# An antibody Fv against a Lichenicoccus roseus histidine phosphatase family protein

## The starting design

The starting design is an antibody Fv, with paired heavy-chain and light-chain variable domains, modelled against a histidine phosphatase family protein from Lichenicoccus roseus. The target sequence may cover only one domain.

Target: MLRHAKALAAAPGAPDDWDHARPLADRGLMDAAAMGRLLRERGWRPEQALVSTAARARQTYAQLGLQPPDGSTAAAFHDHLYLAEPDSLLDALREAPADADSVLLVGHNPGLHELAYRLSGEADALQRGFPTCMLAIFAVEGCWSTLDARHARLLDVVAP

Starting Fv: VH: QVQLVQSGAEVKKPGASVKVSCKASGYTFTKYEISWVRQAPGQGLEWMGWIYSRYGRTSYNQKLQGRVTMTTDTSTSTAYMELRSLRSDDTAVYYCARILSQEIPNYGYWGQGTLVTVSS VL: DIVMTQSPDSLAVSLGERATINCKSSQSLGPGGFPLQDLTWYQQKPGQPPKLLIYWASTRLSGVPDRFSGSGSGTDFTLTISSLQAEDVAVYYCQSTLGRPRTFGQGTKLEIK

The predicted pose of the binder on its target:
């Protein structure tokens, strides 16, 4: 589970209704690229990615470099992941392809943090927050369709 | 083959409500949102919002919020759009649409459209 | 909302000639560091729903004739029909897929001269 990297704040006088379109800041681009390198170094190569349609989420995913030639990750972009509540995020994970061995979810707080905290069994590592470009890595037992806190174990929490 | 089939044309008086149906087939209904787009006669396209078929999560164009309600019935793979407090400028063809694929989030599948005429 | 402005509002072009339709967005549809432009083109013939032609500003949907091409970046985009055919008589819409609500241009009516 990955929170999108640092995005630009609204400038005074910016066009209204731009939140979905708000891009990554320069720091966010650098952090996302660093996270991509970290994933490659540790051999974490998700088979499926579930990505919010917001610019900041798509840009974070793009900087990870998981697509060909270096990877074979299949990306799916979903409007219903944009600012989604934790139950909606969990349902999206439960709908992952049954034959996928690993899934990356790229989303937003507070829903992403709340779900990660729930699935970890309220781990101390997640108690204080889930900052931009933080990755929570879980081992999942059983099927995606039955995913819950009893079938998930937090392996690591990493930042770029 | 993905198909979206809408209910027939309707004539309404100002102040009434209309509920348009969109029956989906050829895909797993709970995997995709159904979006609604309307077009007044001789005018352009206006995005109204979407409903995520599995849990009824919605996102509406704020210009219509308070008058529009979108719902689904997953047992019949049918989406509904209800527009209340109708005015003459709500006269339009109402389309349901779905994105082409989860990788290409652009409207590739459209219903045939439902003409709603609001006149006294 | 992202405002999409098309020009011209209507266009008459002779058969076999080049047609050019412009679309301008109120903000960039390809923010910095992102390679893909969130601009879509639709064709709508009378009495029909819109038909997807081009997505990501320049990617032609499978089955769309090669005479259709899209170009542009940032805020300025163009749909080009290199050799107009009778079946291309339609209204063309650009759409931003960035931002919510999704927004369409006002449309450009293309006719045979």
């Amino acid at each position: 589970m990955l929170r999108h990297a640092k995005a630009l704040a609204a400038a005074p006088g910016a066009p209204d209704d731009w939140d979905h379109a708000r891009p990554l800041a320069d720091r966010g681009l650098m952090d996302a690229a660093a996270m991509g390198r970290l994933l490659r170094e540790r051999g974490w190569r998700p088979e499926q990615a579930l990505v919010s349609t917001a610019a900041r989420a798509r840009q974070t995913y793009a900087q990870l470099g998981l697509q060909p030639p270096d990877g074979s990750t299949a990306a799916a972009f979903h409007d219903h992941l944009y600012l989604a509540e934790p139950d909606s995020l969990l349902d999206a994970l439960r709908e992952a392809p049954a034959d996928a061995d690993s899934v990356l979810l790229v989303g937003h707080n507070p829903g992403l943090h709340e779900l990660a905290y729930r699935l970890s069994g309220e781990a101390d590592a997640l108690q204080r927050g889930f900052p931009t470009c933080m990755l929570a890595i879980f081992a999942v037992e059983g099927c995606w369709s039955t995913l819950d806190a009893r079938h998930a174990r937090l392996l690591d929490v990493v930042a770029p | 083959q993905v198909q979206l089939v809408q209910s027939g044309a309707e004539v309404k008086k100002p102040g009434a409500s209309v509920k348009v149906s969109c029956k989906a087939s050829g895909y797993t209904f709970t995997k995709y949102e159904i979006s609604w787009v309307r077009q007044a006669p001789g005018q352009g396209l206006e995005w109204m919002g979407w409903i995520y078929s599995r849990y009824g999560r919605t996102s509406y164009n704020q210009k219509l919020q308070g008058r529009v309600t979108m719902t689904t019935d997953t047992s019949t793979s049918t989406a509904y759009m209800e527009l209340r407090s109708l005015r003459s400028d709500d006269t339009a063809v109402y389309y349901c649409a779905r994105i082409l694929s989860q990788e290409i989030p652009n409207y590739g599948y459209w219903g045939q459209g439902t003409l709603v005429t609001v006149s006294s | 909302d992202i405002v999409m402005t098309q020009s011209p509002d209507s266009l008459a072009v002779s058969l076999g000639e080049r047609a050019t339709i412009n679309c301008k967005s109120s903000q960039s549809l390809g923010p910095g560091g992102f390679p893909l432009q969130d601009l879509t083109w639709y064709q709508q013939k009378p009495g029909q729903p819109p038909k997807l032609l081009i997505y990501w500003a320049s990617t032609r949907l499978s089955g769309v004739p090669d005479r259709f091409s899209g170009s542009g970046s940032g805020t300025d985009f163009t749909l080009t029909i290199s050799s107009l055919q009778a079946e291309d008589v339609a209204v063309y819409y650009c759409q931003s897929t960035l931002g919510r609500p999704r927004t369409f241009g006002q449309g450009t009516k293309l006719e045979i001269k």

Residues are numbered sequentially along each chain, not by an antibody scheme. All structures and effects on binding are computational predictions, not measurements.

Heavy-chain CDR-H3 lies along a target strand, where heavy-chain Gln102 pairs backbone to backbone with target Phe77. Heavy-chain Glu33, Trp50 and Tyr52 gather around target Asp79 and His80, while heavy-chain Arg54 and Tyr55 reach target Glu95 and Asp91 on a helix.

Light-chain CDR-L1 covers the target helix carrying Arg58 and Gln59. CDR-L3 sits by target His20, Ala21 and Ala55, with light-chain Arg100 and Arg102 forming salt bridges to target Asp79.

Each round applies one or more swaps to the working design, the best so far.

## Round 1: light-chain L98I

In the light-chain L98I variant, predicted recognition of the target is poorer. Leu98, in CDR-L3, rests against target Ala21 and Ala55. Isoleucine is equally large and hydrophobic but branches closer to the backbone. The variant has no reliable placement on the target, so contacts cannot explain the drop. Leucine stays.

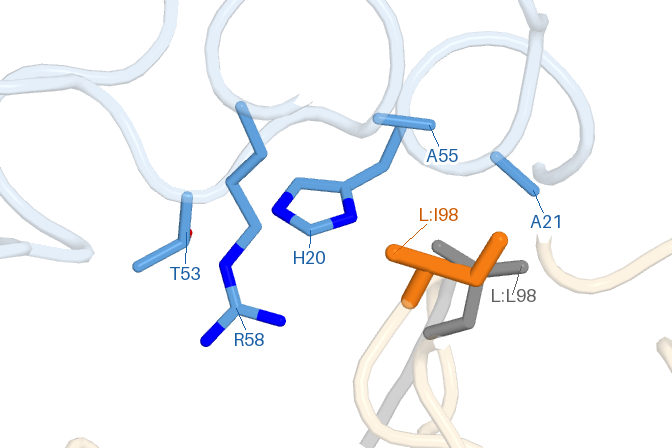
Light-chain L98I near target His20, Ala21, Ala55 and Arg58, with the old side chain gray, the new one orange and target residues blue. The close-ups each come from a single predicted structure, whose polar contacts are dashed; the description keeps to bonds found in a majority of the models.

## Round 2: light-chain L98S

After light-chain L98S, the binder is expected to hold the target more loosely than the working design does. Serine is small and polar, so it plausibly cannot replace leucine's hydrophobic contact with target Ala21 and Ala55. No dependable structure emerges to check this, and the swap is dropped.

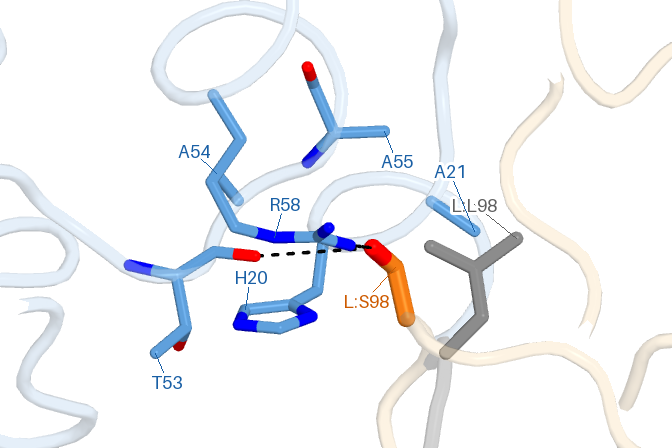
Light-chain L98S beside target His20, Ala21, Ala55 and Arg58.

## Round 3: light-chain D38E

The model suggests that light-chain D38E leaves affinity lower than before. Asp38, in CDR-L1, forms a salt bridge with target Arg58. Glutamate keeps the charge but adds a methylene, which may misplace the carboxylate, although the variant's position is too uncertain to tell. Aspartate stays.

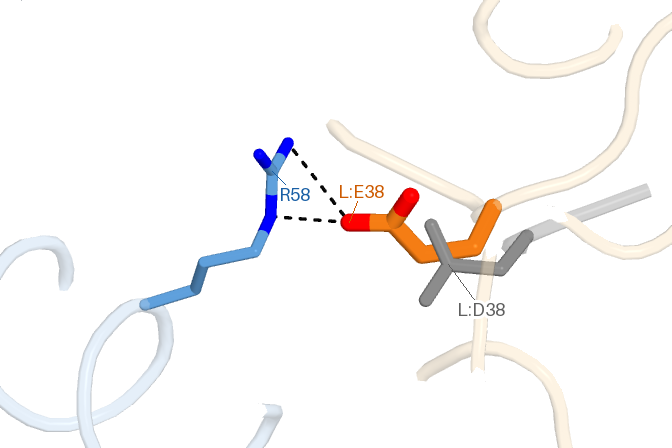
Light-chain D38E with target Arg58.

## Round 4: heavy-chain E103Y

With heavy-chain E103Y, computed recognition of the target is better. Glu103, in CDR-H3, only grazes target Ala75 and Phe77. Tyrosine lies across target Ala74, Ala75 and Ala76 and hydrogen-bonds to target Gln48. A run of alanines offers a charge little, so it probably suits a flat ring with a polar tip.

Next door, heavy-chain Gln102 gains a hydrogen bond to target His78, while heavy-chain Trp50 loses its packing against target His80. Tyr103 enters the working design.

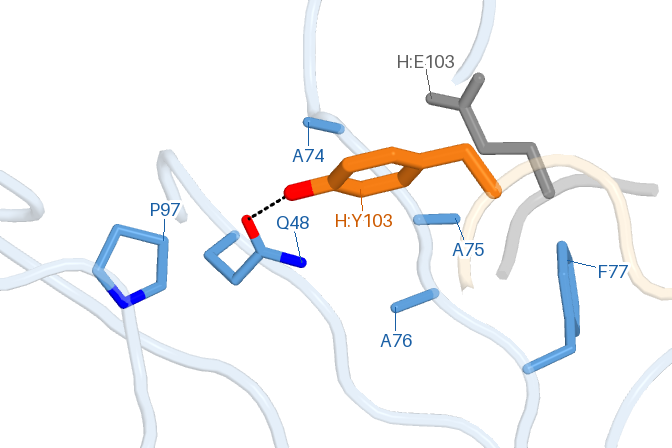
Heavy-chain E103Y with target Gln48, Ala74, Ala75, Ala76 and Phe77.

## Round 5: heavy-chain P105K

After heavy-chain P105K, the binder is predicted to grip the target far more loosely than the working design does. Pro105 sits against target Phe77 and restricts the CDR-H3 backbone. A flexible, charged lysine could undo both roles, though the model finds no convincing arrangement to show it. Proline stays.

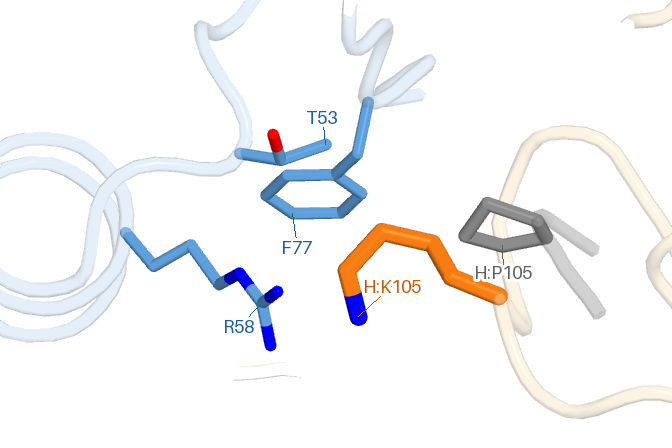
Heavy-chain P105K near target Thr53, Arg58 and Phe77.

## Round 6: light-chain L98I

The model suggests that light-chain L98I, now made alongside heavy-chain Tyr103, leaves affinity higher than before. Isoleucine keeps leucine's contacts with target Ala21 and Ala55 and adds target His20. Heavy-chain Glu33 also settles against target Asp79 and His80, and light-chain Pro35 meets target Gln67.

The same swap fared worse in round 1. Perhaps Tyr103 steadies the complex enough for isoleucine's shape to help, but the contacts do not establish that link. Ile98 is carried forward.

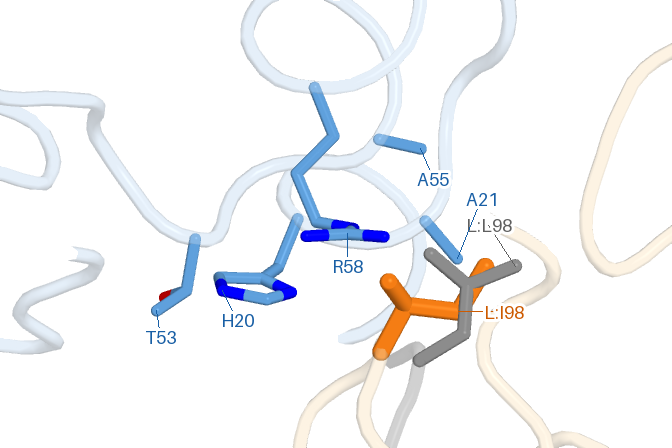
Light-chain L98I among target His20, Ala21, Thr53, Ala55 and Arg58.

## Round 7: heavy-chain E33D / light-chain T97N

In the heavy-chain E33D / light-chain T97N variant, modelled recognition of the target is far better. Asp33, in CDR-H1, keeps glutamate's hydrogen bonds to target His80 and the backbone of target Asp79 and His80. It remains near the like charge of Asp79 but no longer presses against that residue. In CDR-L3, Thr97 skims target His20, and Asn97 is similarly peripheral, brushing target Thr53 and Arg58 too.

Heavy-chain Tyr32 now meets target His78, heavy-chain Trp50 regains target His80, and heavy-chain Gln62 hydrogen-bonds to target Asp17. This round alone cannot divide the credit. Both swaps are kept.

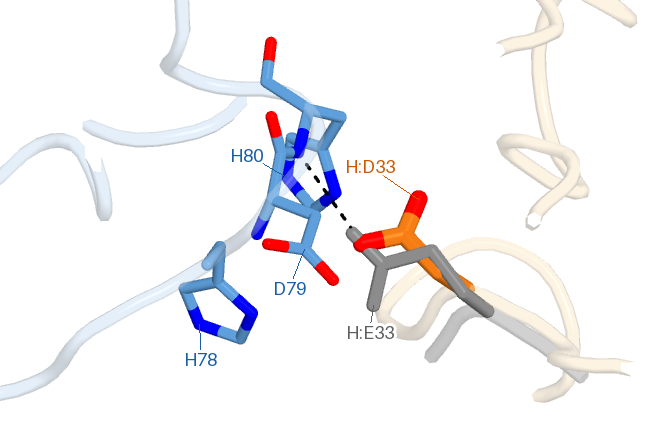
Heavy-chain E33D with target His78, Asp79 and His80.

## Round 8: heavy-chain Y52I/P105I

After heavy-chain Y52I/P105I, the binder's predicted hold is much looser than the working design's. Tyr52, in CDR-H2, leans on target His80, and Pro105 on target Phe77. Isoleucine is hydrophobic but supplies neither an aromatic face nor proline's backbone constraint. With no trustworthy structure, either swap could be responsible, and both are discarded.

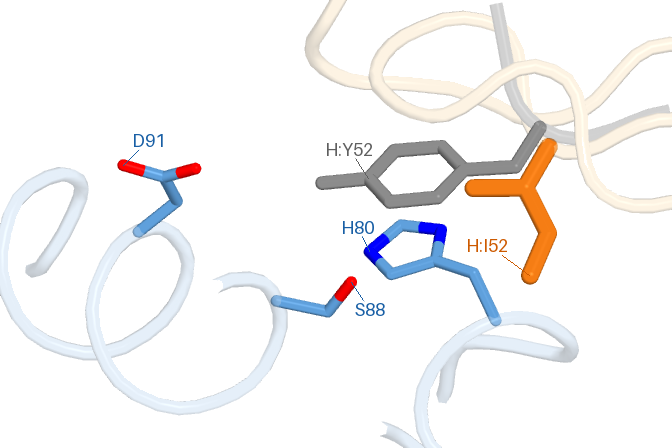
Heavy-chain Y52I near target His80, Ser88 and Asp91, with the variant laid onto the earlier design's pose.

## Round 9: heavy-chain Y32R

The model suggests that heavy-chain Y32R leaves affinity about where it was. Tyr32, in CDR-H1, rests on target His78, which arginine hardly reaches. Heavy-chain Gln62 also loses its bond to target Asp17, and light-chain Phe34 leaves target Leu29 and Gln59. These contacts appear dispensable here, but the swap brings no gain, so tyrosine stays.

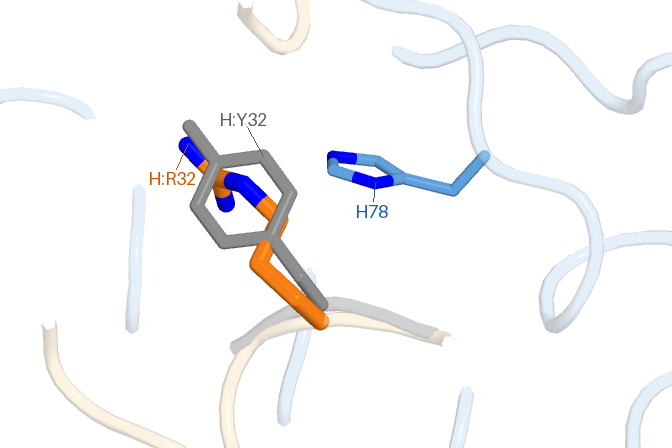
Heavy-chain Y32R beside target His78.

## Round 10: heavy-chain D33E/Y103P

In the heavy-chain D33E/Y103P variant, predicted recognition is far poorer. Glu33 keeps the hydrogen bonds but again crowds target Asp79. Pro103 gives up tyrosine's bond to target Gln48 and its cover of the alanine strand, merely brushing target Ala75 and Phe77.

A new backbone hydrogen bond from heavy-chain Ser101 to target Phe77 evidently does not compensate. Both swaps may contribute to the loss, and neither is kept.

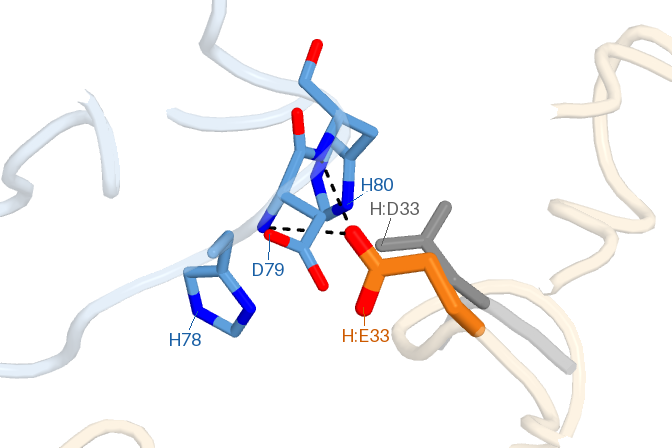
Heavy-chain D33E with target His78, Asp79 and His80.

## Round 11: light-chain I98M/R100K

After light-chain I98M/R100K, the binder is expected to hold on more loosely than the working design does. Methionine retains target Ala21 and Ala55 but loses isoleucine's contact with target His20. Arg100 by now forms a salt bridge with target Asp16, and lysine, despite its matching charge, only grazes target Asp17 and His20. Either loss could matter, and the working design is unchanged.

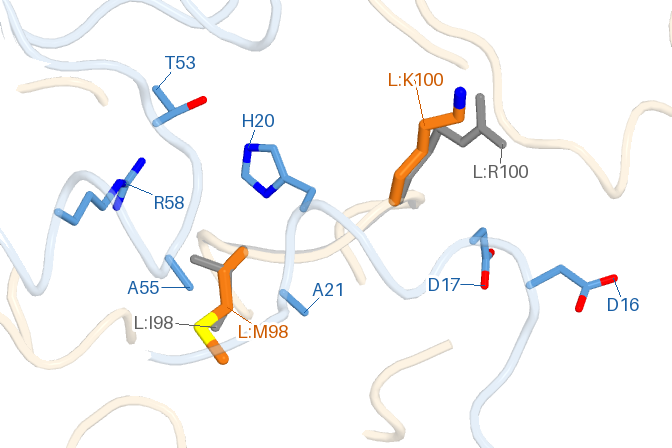
Light-chain I98M/R100K near target Asp16, Asp17, His20, Ala21 and Ala55.

## Round 12: heavy-chain R57L / light-chain I98Y

The model suggests that heavy-chain R57L / light-chain I98Y leaves affinity far lower than before. Arg57, in CDR-H2, hydrogen-bonds to the backbone of target His80, Tyr82 and Leu83, which a leucine side chain cannot do. Tyrosine may also be too bulky for isoleucine's place between target His20, Ala21 and Ala55. The model cannot place this variant with confidence, so both explanations are conjecture. Neither swap is kept.

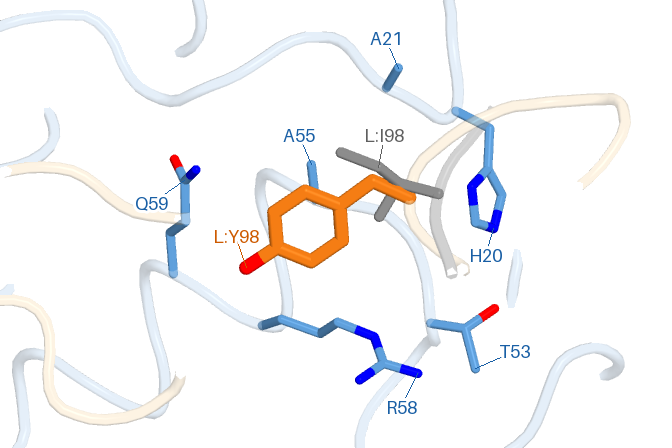
Light-chain I98Y near target His20, Ala21, Ala55, Arg58 and Gln59.

## Round 13: light-chain N97T

In the light-chain N97T variant, computed recognition is intact, at about the same level. Threonine trades asparagine's glancing contacts for a hydrogen bond to target Arg58, while light-chain Arg102 loses one to target Thr53. Asn97 stays.

Because this reverses half of round 7 at no clear cost, that gain most likely comes from heavy-chain E33D. The shorter acid may keep its hydrogen bonds while crowding target Asp79 less.

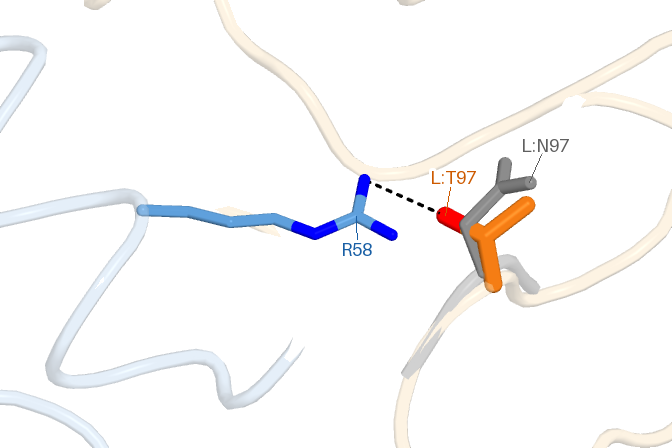
Light-chain N97T beside target Arg58.

## Round 14: light-chain G99L

After light-chain G99L, the binder's modelled grip is far looser than the working design's. Gly99 makes a backbone hydrogen bond to target His20, whereas leucine loses it and scarcely meets target Ala21. Light-chain Ile98 and Arg100 pick up bonds to His20, but light-chain Gln27 loses its bond to target Trp18. The shifts suggest that this part of CDR-L3 depends on glycine's small size or backbone freedom. Glycine stays.

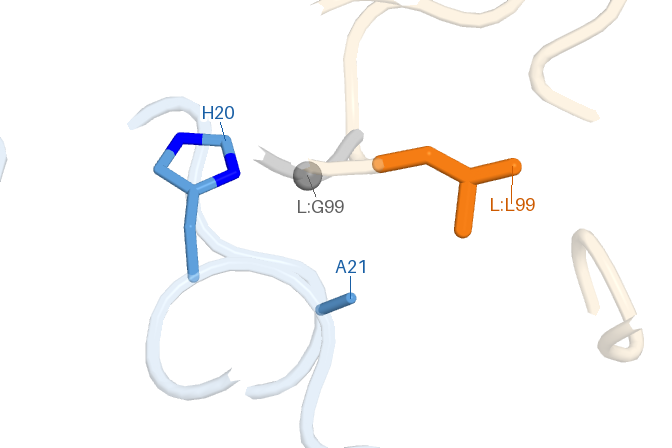
Light-chain G99L with target His20 and Ala21.

## The resulting design

The best design is the one from round 7, carrying heavy-chain E33D/E103Y and light-chain T97N/L98I. It is predicted to bind far better than the start, and its interface is modelled with confidence.

Final Fv: VH: QVQLVQSGAEVKKPGASVKVSCKASGYTFTKYDISWVRQAPGQGLEWMGWIYSRYGRTSYNQKLQGRVTMTTDTSTSTAYMELRSLRSDDTAVYYCARILSQYIPNYGYWGQGTLVTVSS VL: DIVMTQSPDSLAVSLGERATINCKSSQSLGPGGFPLQDLTWYQQKPGQPPKLLIYWASTRLSGVPDRFSGSGSGTDFTLTISSLQAEDVAVYYCQSNIGRPRTFGQGTKLEIK

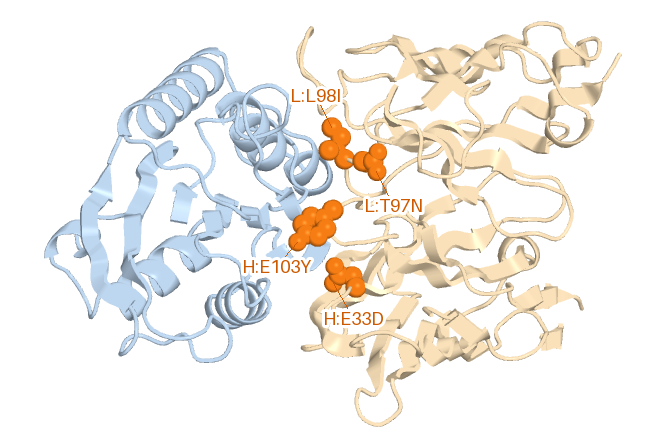
The whole complex, with the target pale blue, the binder pale orange and side chains that differ from the start as orange spheres.

## What this target wants

On the heavy chain, the predictions favor a short acid at 33 beside target His80, tyrosine at 103 over the alanine strand, and proline at 105 against target Phe77. Tyr52 and Arg57 are worth retaining around target His80, although each was changed only in a pair.

On the light chain, they favor aspartate at 38 for target Arg58, glycine at 99 beside target His20, and a branched aliphatic residue at 98, with isoleucine preferred once heavy-chain Tyr103 is present. Arginine at 100 has weaker support, from a paired swap. Heavy-chain 32 and light-chain 97 tolerate the alternatives tried.

The predictions argue against lengthening either aspartate, replacing heavy-chain Pro105 with lysine, putting serine at light-chain 98, or adding bulk at light-chain 99. Matching a residue's charge is often not enough here, since reach and shape appear to matter as well.